Minibinder designs against a bacterial GIY-YIG nuclease family protein

The target was a bacterial protein of the GIY-YIG nuclease family, possibly a single domain of it. Its site comprised one helix, neighbouring strands and loops, and both ends of the chain.

Target sequence: MSWFTYLVECSDGSYYVGITKDLASRVAEHNAGKGASWTRIRRPVKLRFAQPFPSKSDARKREAEIKGWRREKKEALWRSAVNVLGSPG

Starting binder, 78 residues: QLSPEFMREFYRRYREDARREGRPVGALPLSPEEHDMLQIIVAVLATYPPDEAAAVLARLPERFQAMARVAREVWEAQ

Predicted structure:
Amino acid sequence: MSWFTYLVECSDGSYYVGITKDLASRVAEHNAGKGASWTRIRRPVKLRFAQPFPSKSDARKREAEIKGWRREKKEALWRSAVNVLGSPG
Amino acid sequence: QLSPEFMREFYRRYREDARREGRPVGALPLSPEEHDMLQIIVAVLATYPPDEAAAVLARLPERFQAMARVAREVWEAQ
């Protein structure tokens, strides 16, 4: 079972980065207003990027890396075509 | 969102789809990679309107297209 690092785009165009073991459930929580305070008032959110990792530690390292990026780099990540789904083929 | 109900209907349709398309059905249960991809597919289905979700899923590697098609059918039927 994998951990996911994911990025959602909020209704105001901002990005939220997180990790989870249950991606579908976590995105649903955000849209139900049961996620983070940032996303609760910026619903609906759209999943733009997801990347699986074998461990929580690996997912947290990727999360920290992406969180430190400027908005343009976060946007380039998911607009690079292959990475809405996060798996290198 | 990968409820037991969703998974039962997914496996039923996915096995039937494989038989109809001539693909081997012996790859069940899903591999870890396939299970990860199914989670991603369902997250897309939960996030996007149906026609937008179809467009996003159409970009998946070929090996996942049957899974995405079946998952979308199950999701939309609920």

All structures and binding outcomes here were predictions, with no measured affinities behind them.

The starting binder, the first lead, met the target mainly through its second helix, from Asp36 to Thr47. Further along, binder Tyr48 lay against target Lys46 and Leu47, and binder Glu52 formed a salt bridge with that lysine. Every mutation was made in the binder, on the current lead.

Q39R with V56F made the first design far less likely to bind, by the model. Binder Gln39 had rested on target Phe4 and hydrogen-bonded to the backbone of Lys21 and Leu23, while binder Val56, in the third helix, had no lasting contact. The variant could not be placed reliably, and neither enlargement could be blamed alone.

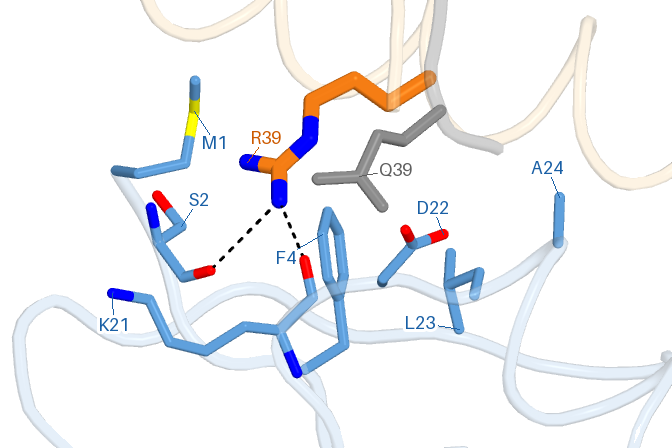
Q39R near target Phe4, Lys21 and Leu23, with the old side chain gray, the new one orange and target residues blue. The close-ups each come from a single predicted structure, whose polar contacts are dashed; the discussion ignores those that don't recur across predictions.

T47F sharply lowered the predicted likelihood of binding. Binder Thr47 had fitted against target Val27 and Lys46, and with phenylalanine no dependable complex emerged. The ring was probably too large for that space.

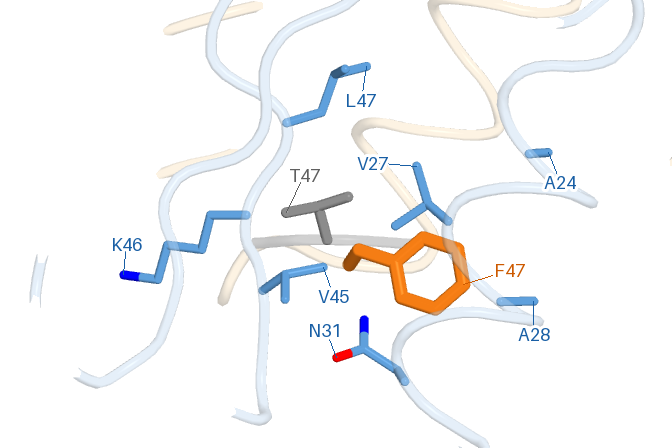
T47F near target Val27, Lys46 and Leu47.

With L60R, the model judged binding less likely. Binder Leu60, in a loop, had leaned on target Leu85. Arginine kept that contact and added hydrogen bonds to the backbone of Val84 and Leu85, but binder Gln39 lost target Phe4, and binder Ile40 lost target Leu23 and Ala50.

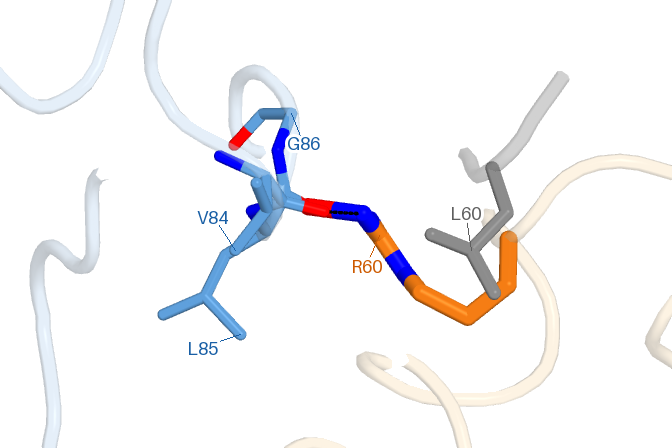
L60R beside target Val84, Leu85 and Gly86.

L60W was also less likely to bind, by the model. Tryptophan touched target Leu85 and Pro88 and hydrogen-bonded to the Leu85 backbone, and binder Asp36 gained a bond to the target Ser2 backbone. However, binder Ile40 and Ala43 lost target Ala50 and Ala24, respectively. Both larger residues at position 60 seemed to gain locally while unsettling the second helix.

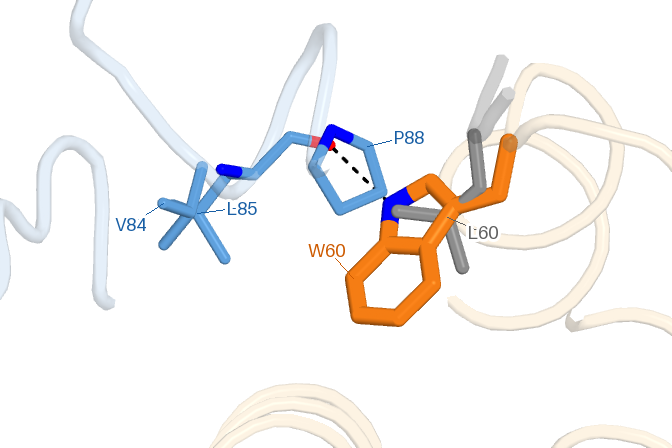
L60W beside target Val84, Leu85 and Pro88.

R63M left the predicted chance of binding about the same. Neither side chain at this position in the binder's fourth helix engaged the target consistently, and the lead was retained.

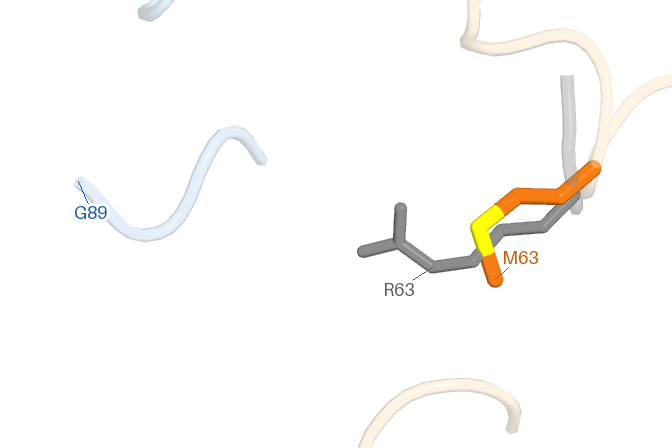
R63M with target Gly89.

Q39N was more likely to bind, by the model, and became the current lead. The shorter amide gave up target Phe4 and Lys21, hydrogen-bonding instead to Asp22 and the backbone of Leu23 and Ala24. Its reach apparently suited the start of the target helix, where backbone NH groups typically lack partners. Binder Asp36 gained contacts with target Met1 and the Ser2 backbone, and binder Thr47 bonded to the target Leu47 backbone, although binder Ile40 lost target Leu23, Ala50 and Leu85.

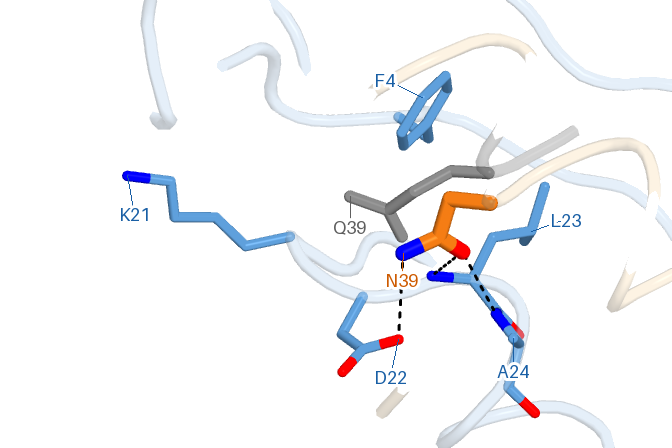
Q39N near target Asp22, Leu23 and Ala24.

After I40R, predicted binding became far less likely. Binder Ile40 had nestled against target Phe4 and Val84, and the arginine variant had no convincing placement. A long, charged side chain presumably suited this hydrophobic patch poorly.

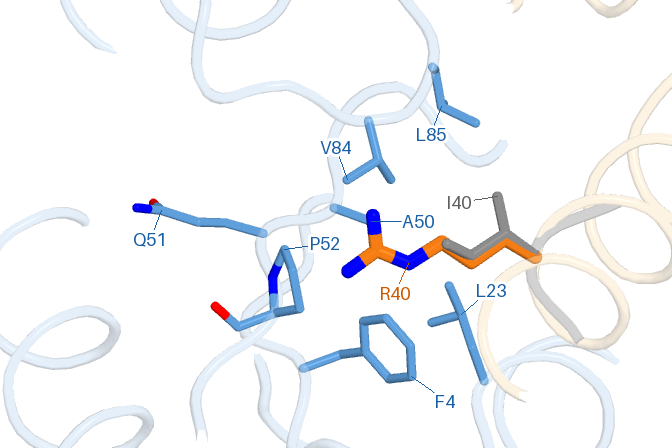
I40R, overlaid on the earlier design's pose, near target Phe4, Val84 and Leu85.

Combining N39Y and P49Y gave a design much less likely to bind, by the model. It removed the amide through which binder Asn39 bonded to the target, along with a binder loop proline that only grazed target Lys46. With no trustworthy structure, the effects of the two tyrosines could not be separated.

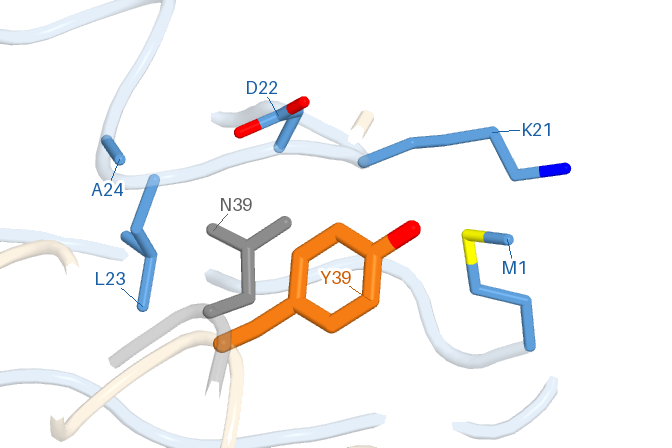
N39Y near target Asp22, Leu23 and Ala24.

Q1N with N39K was about as likely to bind as the current lead, by the model, and was not kept. Binder residue 1 retained its backbone hydrogen bond to target Asp22 but lost Ser25. Binder Lys39 lay on target Phe4 without the asparagine's hydrogen bonds. The binder shifted, its Ile40 regaining target Leu23 and Ala50 while its Asp36 exchanged target Met1 for Pro52. The altered packing may have offset the lost bonds.

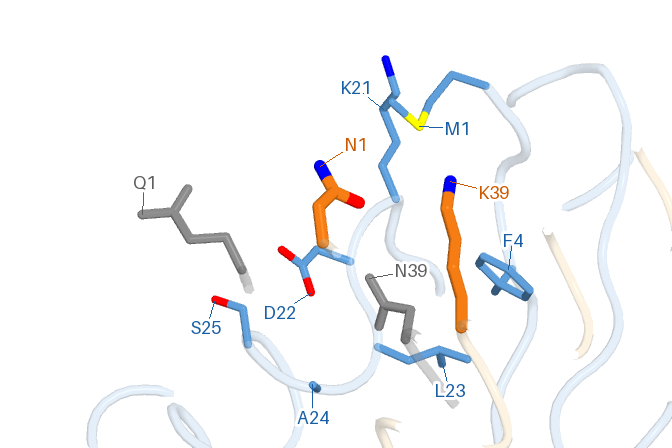
N39K and Q1N near target Phe4, Asp22 and Ser25.

R59V reduced the modelled likelihood of binding. Arg59, in the binder's third helix, had lain along target Ser87 and Pro88 and hydrogen-bonded to the Ser87 backbone. Valine only brushed the target's tail, probably lacking the reach and the hydrogen-bond donors, and binder Leu60 lost target Leu85.

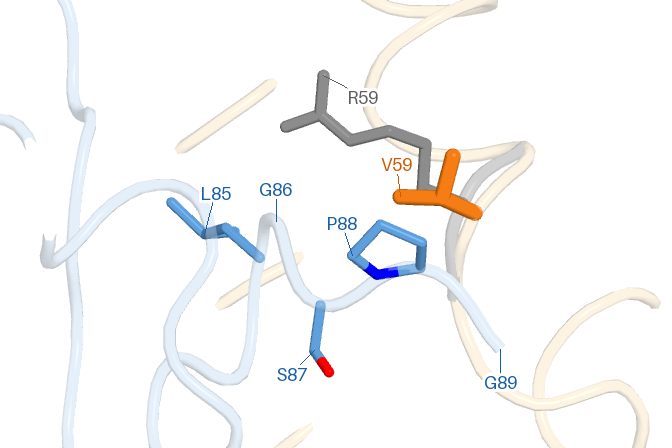
R59V beside target Leu85, Ser87 and Pro88.

The model likewise rated D36S less likely to bind. Binder Asp36 had touched target Met1, Ser2 and Phe4, hydrogen-bonding to Ser2 through both its side chain and backbone. Serine, shorter and uncharged, held none of these steadily, and binder His35 also lost target Met1. The aspartate appeared to secure the target's N-terminus.

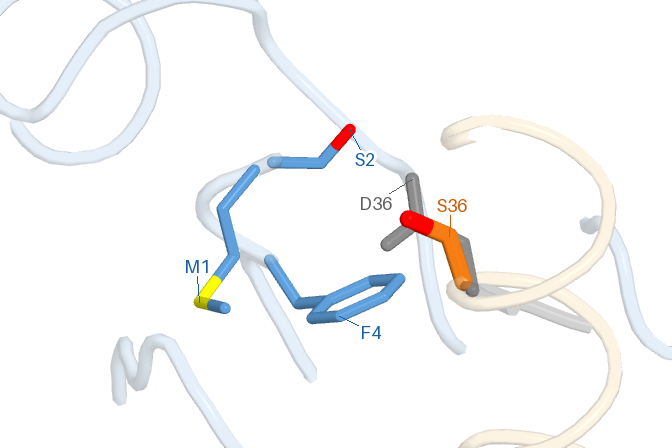
D36S beside target Met1, Ser2 and Phe4.

A46E raised the predicted likelihood of binding and was carried forward as the current lead. Binder Ala46 had scarcely reached target Asn31, whereas glutamate lay across Val27 and Ala28 on the target helix. No new salt bridge appeared, so the gain probably came from packing by the longer side chain.

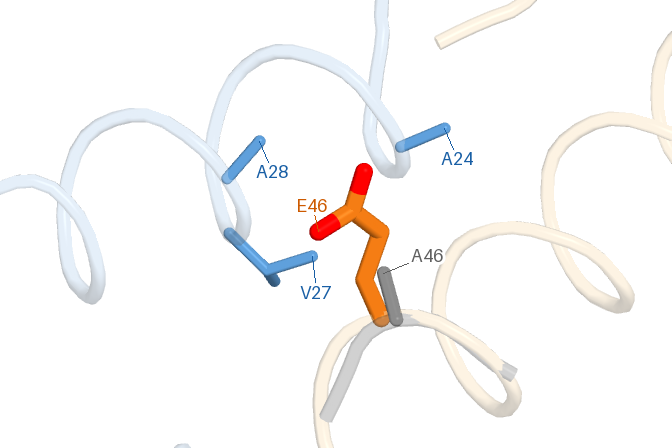
A46E beside target Ala24, Val27 and Ala28.

Together, E52A and R59S made binding far less likely, by the model. They removed binder Glu52's salt bridge to target Lys46 and the binder arginine, which in this lead bonded to the backbone of target Leu85 and Gly86. No reliable complex was found. The earlier R59V result suggested that losing the arginine contributed, but the salt bridge's share remained unknown.

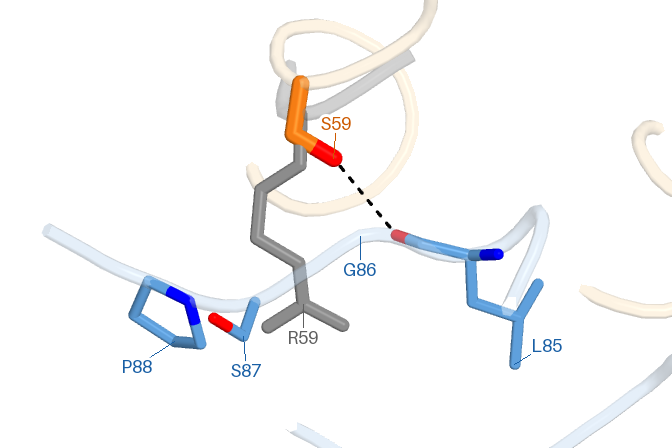
R59S near target Leu85, Gly86, Ser87 and Pro88.

I40L came out less likely to bind in the model. Leucine kept target Val84 and reached Leu23 and Leu85 but left Phe4, while binder Arg59 lost its hydrogen bonds to the target's tail. Since leucine and isoleucine are the same size, the position of the branch seemed to matter.

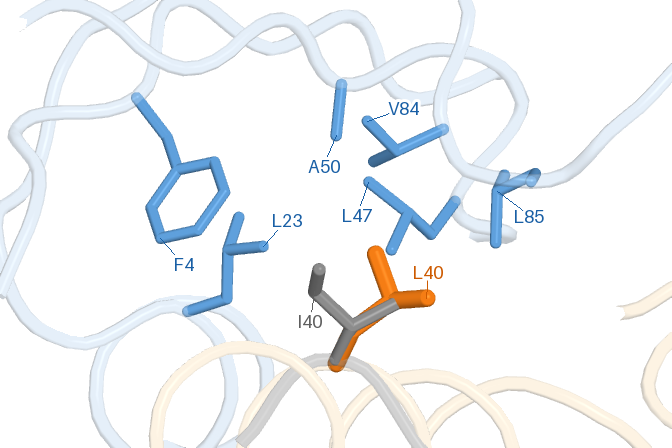
I40L among target Phe4, Leu23, Val84 and Leu85.

For N39H with I40E, the predicted chance of binding fell steeply. A ring replaced the binder's hydrogen-bonding amide, and a charge replaced the isoleucine facing target Phe4 and Val84. Either could have been responsible, and no well-defined complex was available to tell.

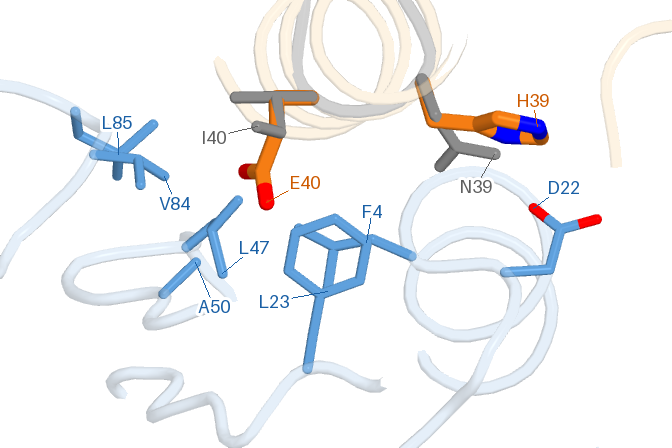
I40E and N39H, overlaid on the earlier design's pose, near target Phe4, Asp22 and Val84.

I40V with T47S was more likely to bind, by the model, and took over as the current lead. Binder Val40, branched near the backbone like isoleucine, kept target Phe4 and Val84. Binder Ser47 let go of target Val27 but retained Lys46 and the hydrogen bond to the Leu47 backbone. The backbone of binder Glu46 gained a hydrogen bond to target Asn31. Smaller side chains may have let the helix settle better, though neither mutation was tested alone.

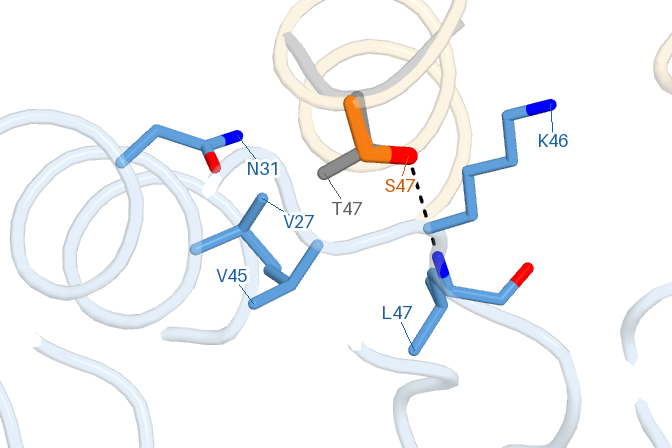
T47S near target Val27, Asn31, Lys46 and Leu47.

This last design was the best overall, carrying Q39N, I40V, A46E and T47S. By the model, it was far more likely to bind than the start, and its interface was predicted with confidence.

Final binder sequence: QLSPEFMREFYRRYREDARREGRPVGALPLSPEEHDMLNVIVAVLESYPPDEAAAVLARLPERFQAMARVAREVWEAQ

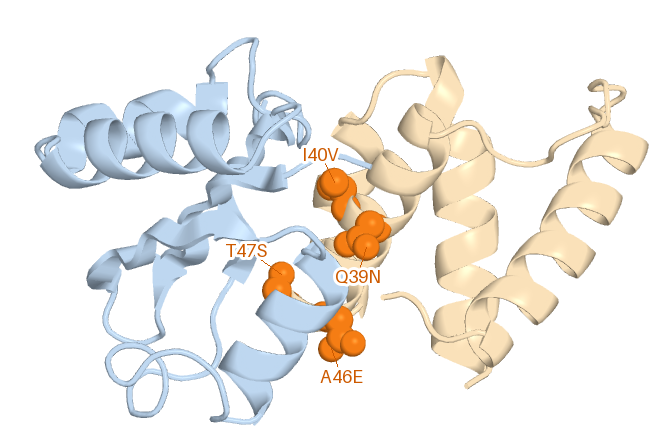
The final complex, with the target pale blue, the binder pale orange and side chains that differ from the start as orange spheres.

Against this target, the predictions favored a closely fitting second helix. It carried aspartate at binder position 36 for target Ser2, and asparagine at 39 for target Asp22 and the adjoining backbone, although lysine with Q1N did about as well. Position 40 favored a hydrophobic, beta-branched residue against target Phe4 and Val84. Glutamate at 46 covered target Val27 and Ala28, and a small hydroxyl-bearing residue suited 47. Binder Val42, Ala43, Tyr48 and Glu52 also made contacts but were never changed individually. At the target's tail, the model preferred arginine at binder position 59 and leucine at 60.

The predictions argued against arginine or leucine at binder position 40, a bulky ring at 47, larger residues at 60, and shortening 36 or 59. Extra contacts at a mutated position did not help when the interface lost its hold elsewhere.